# Fitting a nanobody to an AA1-like domain-containing protein from Sordariales

This site posed a problem of mixed chemistry. Its strands and loops placed glutamates, which are costly to bury without partners, beside leucines and aromatic rings, which favor being covered. A binder had to accommodate both.

Target sequence: MPSHLNHLLLISITLLHITYASSPPTWTFTAYPLPSCASEPTISLNGTGEVECTETAQQMRSYRFSATTETATNWSYSVRLYDQKECLYLSMIHDERDGECQGVGFWSWNVFGFER

Starting nanobody: QVQLQESGGGLVQAGGSLRLSCAASGTLTSNEQPGWYRQAPGKEREFVATITRRGITLYADSVKGRFTISRDNAKNTVYLQMNSLKPEDTAVYYCAVVDIGSRRSPDDVDYWGQGTQVTVSS

Backbone model:
Amino acid sequence: MPSHLNHLLLISITLLHITYASSPPTWTFTAYPLPSCASEPTISLNGTGEVECTETAQQMRSYRFSATTETATNWSYSVRLYDQKECLYLSMIHDERDGECQGVGFWSWNVFGFER
Amino acid sequence: QVQLQESGGGLVQAGGSLRLSCAASGTLTSNEQPGWYRQAPGKEREFVATITRRGITLYADSVKGRFTISRDNAKNTVYLQMNSLKPEDTAVYYCAVVDIGSRRSPDDVDYWGQGTQVTVSS
């Protein structure tokens, strides 16, 4: 009786854990050649993973970035923006928060994952 | 983990030149950005120069126009040509690598070399 109940309980806990697993965190990124996120963005992306260094076709002047956080792991994403091509690290301008429009000039970007 | 070994330091008179080399133990990835830092006695370590794989450079204002960073990707080696040296350039010079894909703070250097002494006499 106890071992049978323990096996059923372990199976139930395992199934509940699987069904309780939060969705992977997601992010959104929009970037604009004009200040103040004006007019149409020329970059508009949604993602669920990291993004390696990506160059823009022209200088961007503003952006928005937001990400969800996976509650089980506290995993999330942030964007790094660089005023030089090739994501030159000391040219990094901003560490993203909030999804608010940010006015910065940049030529490259990446997305990295981290535990909050 | 990349290991970094500096060479080329020494004693030089003001106005002179030195060339530092930094040999990396393996091929640097596109995320790994090498550079030079320096630390004078009693001062904080400060940025000197960095270079991307394609040769985009950045210099500290104090060395701009006098120092040139370069790299030889085939040799996994980064160089710092130091011209018009001043007594203020006296420091231990460190090769450094930042991994822009790292989950560390973007201001943190991921790998340091052992350092090489540069002494500029008047």
């Amino acid at each position: 009786m106890p071992s049978h109940l323990n096996h059923l309980l372990l199976i139930s806990i395992t199934l509940l854990h699987i069904t309780y697993a939060s969705s992977p965190p997601t992010w959104t990124f929009t970037a604009y050649p004009l200040p103040s996120c004006a007019s149409e963005p020329t970059i508009s992306l949604n993602g669920t993973g990291e993004v390696e260094c990506t160059e823009t076709a022209q200088q961007m002047r503003s952006y928005r970035f937001s990400a969800t956080t996976e509650t089980a792991t506290n995993w999330s994403y942030s964007v790094r923006l660089y005023d030089q091509k090739e994501c030159l690290y000391l040219s990094m301008i901003h560490d993203e928060r909030d999804g608010e429009c940010q006015g910065v000039g940049f030529w490259s970007w990446n997305v990295f994952g981290f535990e909050r | 983990q990349v290991q970094l070994q500096e060479s080329g330091g020494g004693l030089v008179q003001a106005g002179g030149s030195l060339r530092l080399s930094c040999a990396a133990s393996g091929t640097l990835t596109s995320n790994e950005q090498p550079g030079w830092y320096r630390q004078a006695p009693g001062k904080e370590r400060e940025f000197v120069a960095t270079i991307t794989r394609r040769g985009i450079t950045l210099y500290a204002d104090s060395v701009k126009g006098r120092f040139t960073i370069s790299r030889d990707n085939a040799k996994n080696t980064v160089y710092l040509q130091m011209n018009s040296l001043k007594p203020e350039d006296t420091a231990v010079y460190y090769c450094a690598v930042v991994d822009i894909g790292s989950r560390r703070s973007p201001d943190d250097v991921d790998y340091w070399g052992q350092g090489t002494q540069v002494t500029v006499s008047s």

Structures and effects on binding were all predicted by models, and experiments could disagree. Numbering runs sequentially along each chain, without an antibody scheme. All substitutions were in the nanobody, and each variant was built on and compared with the working design, the best so far.

## Arginine in place of Thr52, tryptophan in place of Arg53

In CDR2, Thr52 hydrogen-bonded to target Glu86 and lay against Leu88, while Arg53 only grazed Glu86. Predicted affinity was far lower, and no reliable binding mode emerged. The larger side chains may have crowded this target loop.

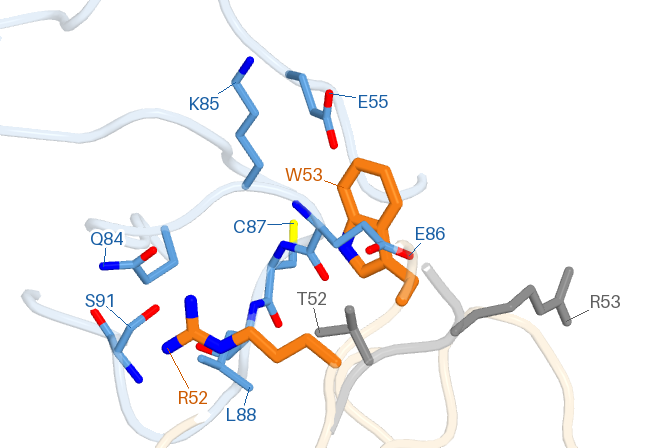
Arg52 and Trp53 overlaid on the earlier pose near Glu86 and Leu88, with old side chains gray, new ones orange and target residues blue. In every panel, a dashed line is a polar contact in that particular model; some don't hold up in repeat predictions, and the text doesn't count them.

## Arginine in place of Ile56, tyrosine in place of Ile100

Ile56 in CDR2 rested on target Lys85. Ile100 in CDR3 touched target Cys87 and Tyr89, and its backbone bonded to Arg80 and Asn110. The pair was predicted to be strongly deleterious, leaving the complex uncertain. Repulsion between the new arginine and target Lys85 may have contributed.

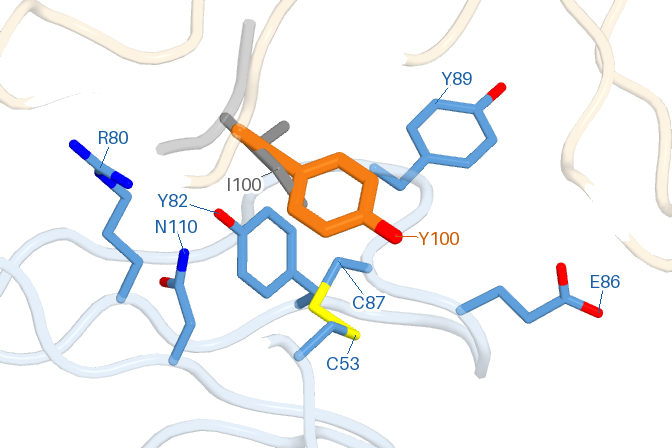
Tyrosine in place of Ile100, near target Arg80, Cys87 and Tyr89.

## Arginine in place of Gln33, tyrosine in place of Arg53

Gln33 in CDR1 hydrogen-bonded to the target backbone at Glu86, Cys87 and Tyr89, whereas Arg53 was peripheral. The modelled interface deteriorated severely, with no dependable placement. Arginine probably could not reproduce the amide's bonding pattern, though the tyrosine was not tested separately.

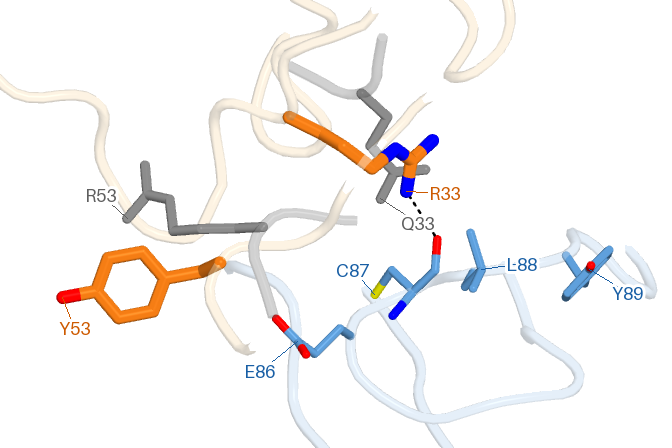
Arg33 and Tyr53 beside target Glu86 through Tyr89.

## Leucine in place of Thr50, isoleucine in place of Val98

Thr50 in CDR2 contacted target Leu88 and Tyr89, and Val98 in CDR3 also met Tyr89. These substitutions were predicted to be neutral and were not kept. Leu50 touched target Leu88 and Leu90, and Ile98 stayed on Tyr89. New contacts elsewhere may have offset the lost hydrogen bond from framework Tyr37 to target Tyr89.

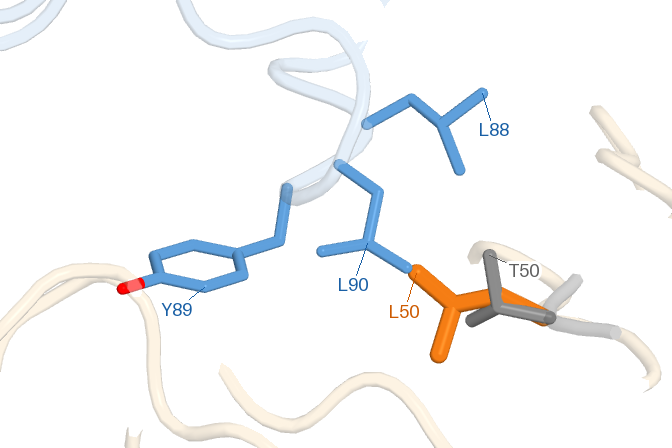
Leucine in place of Thr50, near target Leu88, Tyr89 and Leu90.

## Alanine in place of Leu58, tyrosine in place of Ile100

Leu58 in CDR2 covered target Leu88 and Leu90, and Ile100 sat against Cys87 and Tyr89. Predicted affinity was lower. Ala58 scarcely reached the leucines, while Tyr100 met target Cys53 and Cys87 but lost Tyr89 and the backbone bond to Asn110. Either loss could have mattered.

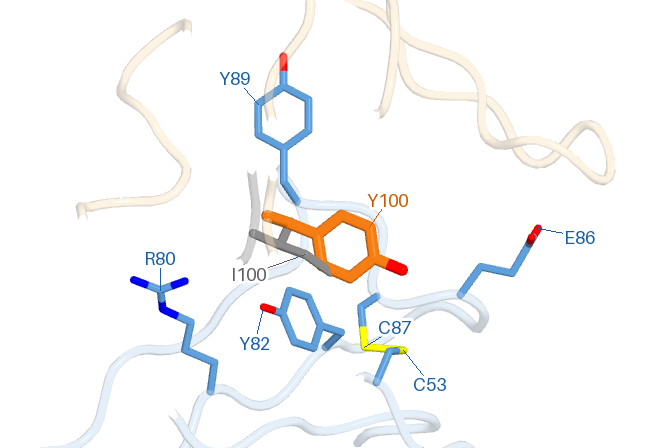
Tyrosine in place of Ile100, near target Cys53, Cys87 and Tyr89.

## Glutamate in place of Arg103, arginine in place of Asp107

In CDR3, Arg103 leaned on target Trp75 and Gly113, and Asp107 had no lasting contact. The modelled interface improved, and this variant became the working design. Glu103 lay against target Phe114, Arg107 bonded to the backbone of Met92, and binder Ser30 gained a hydrogen bond to target Glu52. Moving the charges may have seated the loop better, but neither substitution could be credited alone.

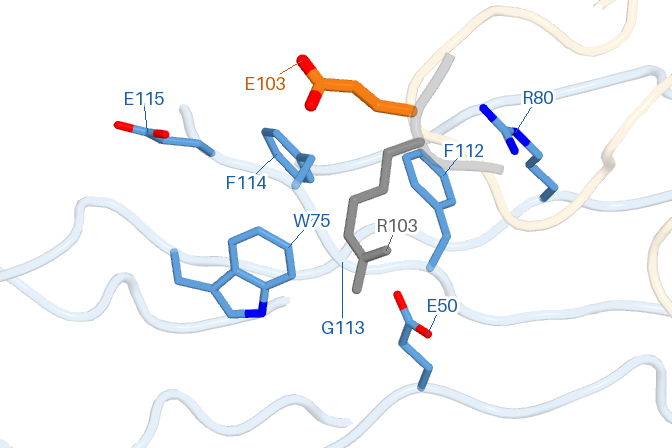
Glutamate in place of Arg103, near target Trp75, Arg80 and Phe114.

## Serine in place of Thr52, threonine in place of Leu58

Thr52 bonded to target Glu86 and touched Leu88, while Leu58 spanned Leu88 and Leu90. This combination was predicted to be deleterious. Ser52 kept the Glu86 bond, but Thr58 left both leucines and bonded to target Gln84. Thinner nonpolar cover was a possible cause, although binder Gln33 and Thr50 regained Leu88.

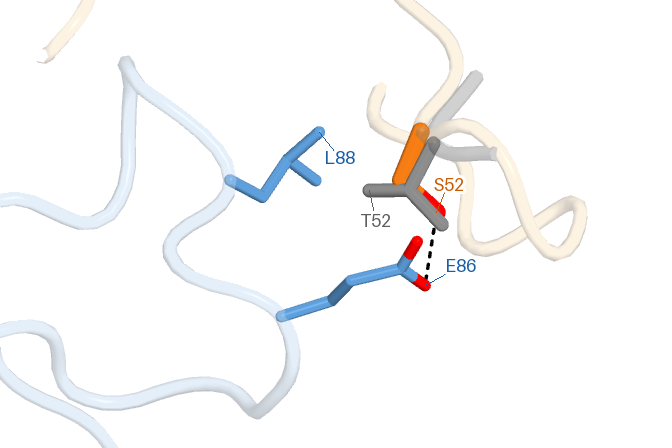
Serine in place of Thr52, beside target Glu86 and Leu88.

## Lysine in place of Arg54, threonine in place of Val98

Arg54 in CDR2 formed salt bridges with target Glu55 and Glu86, and Val98 abutted Tyr89. Predicted affinity fell sharply, and the nanobody could not be placed reliably. Lysine kept the charge but perhaps could not span both carboxylates as a guanidinium group did. Threonine also made a nonpolar contact more polar.

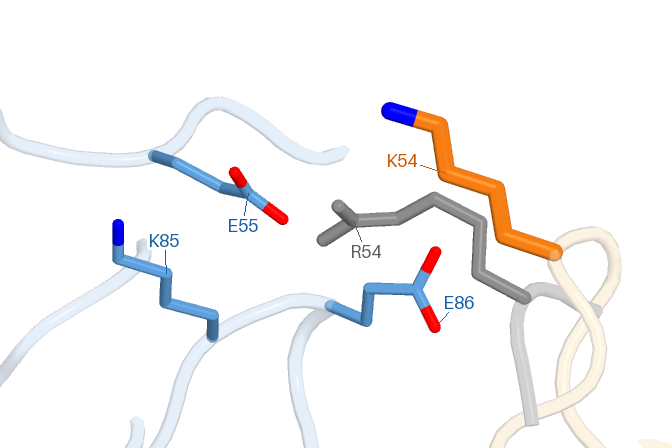
Lysine in place of Arg54, near target Glu55 and Glu86.

## Leucine in place of Gly101, phenylalanine in place of Arg104

In CDR3, Gly101 skimmed target Glu50, Arg80, Asn110 and Phe112, and Arg104 bonded through its backbone to Arg80. The modelled interface deteriorated badly, without a credible arrangement. The loop may have needed glycine's small size or flexibility.

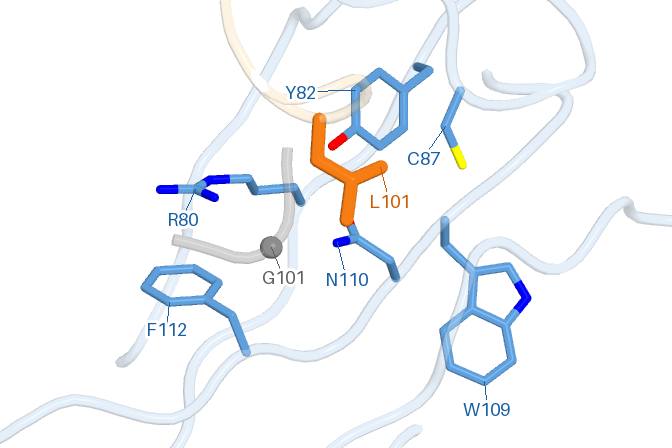
Leucine in place of Gly101, overlaid on the earlier pose near target Arg80, Asn110 and Phe112.

## Tyrosine in place of Thr50, isoleucine in place of Leu58

Thr50 touched target Tyr89, and Leu58 lay over Leu88 and Leu90. Predicted affinity was lower. Ile58 retained both leucines and Tyr50 reached Tyr89 and Leu90, but binder Tyr37 lost its bond to target Tyr89, Gln33 lost its packing there, and Ser30 released target Glu52. The added ring probably displaced its neighbors.

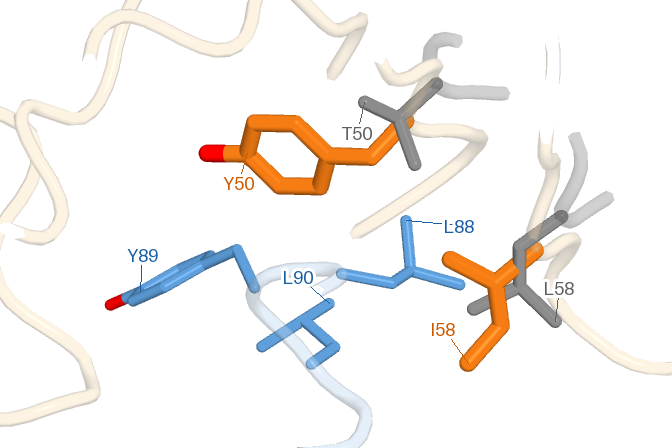
Tyr50 and Ile58 beside target Leu88, Tyr89 and Leu90.

## Threonine in place of both Ile56 and Leu58

Ile56 had rested on target Lys85, and Leu58 on Leu88 and Leu90. The pair was predicted to be beneficial and was carried forward. Thr56 hydrogen-bonded to target Glu86, Thr58 kept Leu90, and binder Ile100 gained target Tyr82, although Arg107 lost its Met92 bond. A hydroxyl beside the carboxylate plausibly helped. Thr58 had fared worse alongside Ser52, so its effect may have depended on context.

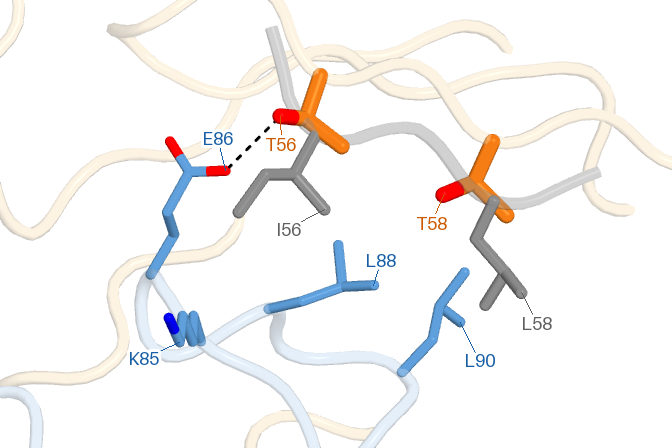
Thr56 and Thr58 near target Lys85, Glu86, Leu88 and Leu90.

## Tryptophan in place of Thr50, aspartate in place of Pro106

Thr50 met target Tyr89, while Pro106 in CDR3 nestled against Arg80 and Met92. The modelled interface deteriorated. Asp106 bonded to target His94 but left Arg80, and Trp50 contacted Tyr89 and Leu90. Binder Tyr37's bond and Gln33's packing on target Tyr89 vanished again, suggesting too little room for a ring at position 50.

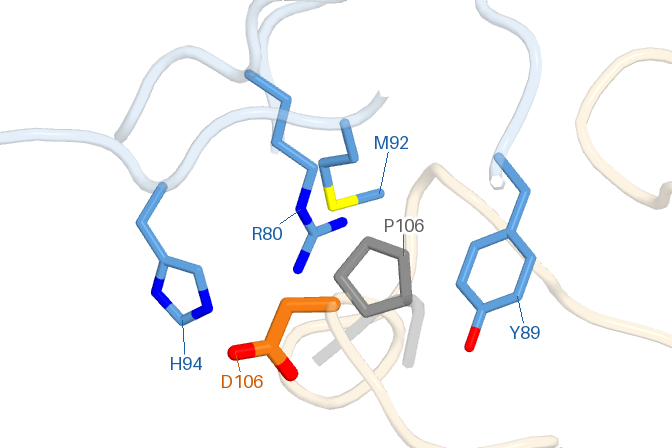
Aspartate in place of Pro106, near target Arg80, Met92 and His94.

## Tyrosine in place of Thr58, isoleucine in place of Val98

Thr58 contacted target Leu90, and Val98 contacted Tyr89. Predicted affinity dropped. Tyr58 switched to target Leu88, and although Ile98 held Tyr89, binder Ile100 lost it. Because Ile98 had appeared in a neutral pair, the tyrosine was the likelier cause, though this was unproven.

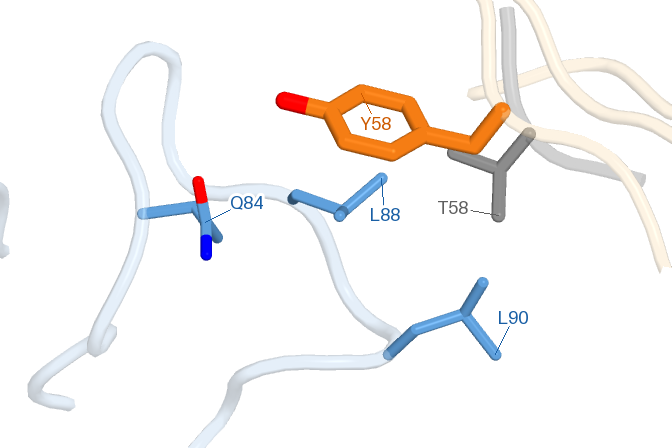
Tyrosine in place of Thr58, near target Leu88 and Leu90.

## Tyrosine in place of Thr52, lysine in place of Arg54

Both original residues engaged target Glu86, and Arg54 also paired with Glu55. The variant was predicted to be highly deleterious and yielded no trustworthy complex. Extra bulk and altered salt-bridge geometry may have disrupted the same acidic patch.

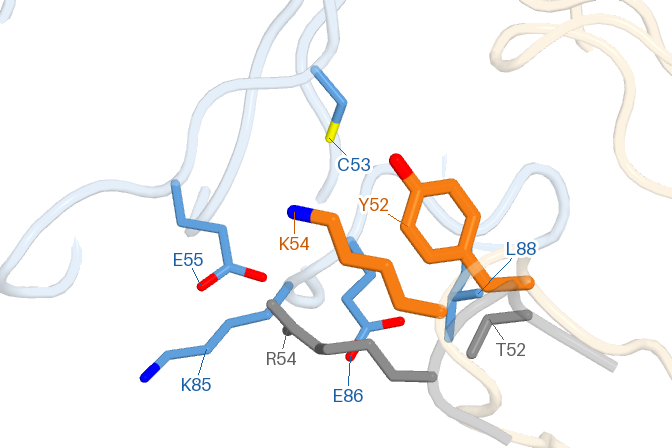
Tyr52 and Lys54 near target Glu55 and Glu86.

## Alanine in place of Val98, asparagine in place of Asp99

Val98 pressed on target Tyr89, while its neighbor Asp99 only brushed Arg80. Predicted affinity was much lower, with the binding mode unresolved. Alanine may have left a gap, and asparagine removed a charge that could have attracted the target's arginine.

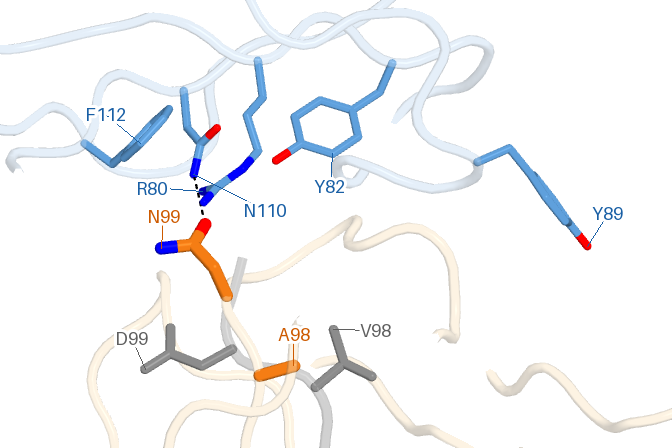
Ala98 and Asn99 near target Arg80 and Tyr89.

## Tyrosine in place of Arg54, lysine in place of Arg104

Arg54 bridged target Glu55 and Glu86, and the Arg104 backbone bonded to Arg80. The modelled interface deteriorated drastically, and no convincing orientation remained. Tyrosine's inability to form those salt bridges was the simplest explanation.

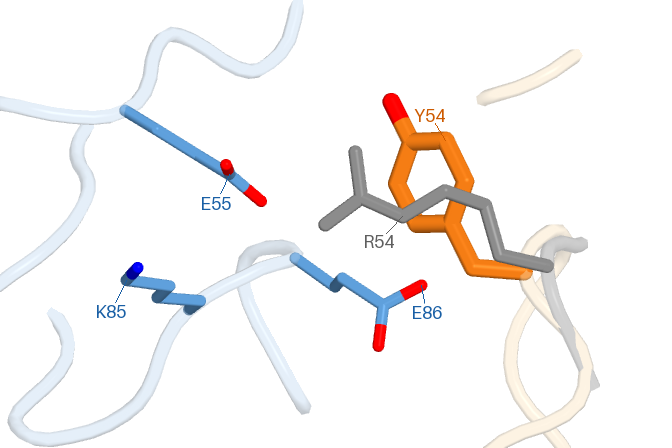
Tyrosine in place of Arg54, overlaid on the earlier pose near target Glu55 and Glu86.

## What this target asked of a binder

The best design carried Thr56, Thr58, Glu103 and Arg107. Its predicted affinity was far higher than at the start, and its interface was modelled with confidence.

Final nanobody: QVQLQESGGGLVQAGGSLRLSCAASGTLTSNEQPGWYRQAPGKEREFVATITRRGTTTYADSVKGRFTISRDNAKNTVYLQMNSLKPEDTAVYYCAVVDIGSERSPRDVDYWGQGTQVTVSS

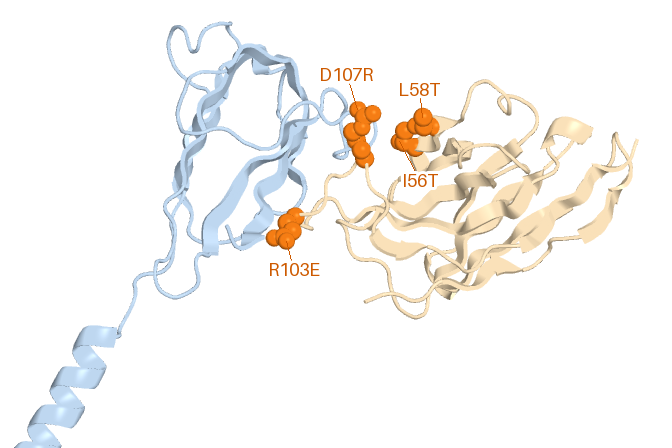
The final complex, with the target pale blue, the nanobody pale orange and the substituted side chains as orange spheres.

The predictions favored meeting target Glu55 and Glu86 with binder Arg54, supported at Glu86 by the small hydroxyl side chains of Thr52 and Thr56. Around target Tyr89, they favored hydrogen bonds from binder Gln33 and Tyr37 and branched aliphatic residues at 98 and 100. Binder Phe47 and Thr58 covered target Leu90. CDR3 held target Arg80 through backbone bonds and Pro106, with Gly101 retained and the Glu103 and Arg107 pair preferred.

The predictions argued against rings at binder positions 50, 58 and 100, bulk at 52 or 101, a smaller or polar residue at 98, and replacing Gln33 or Arg54. Since substitutions always came in pairs, these preferences remained inferences, best supported where a pattern recurred, as at positions 50 and 54.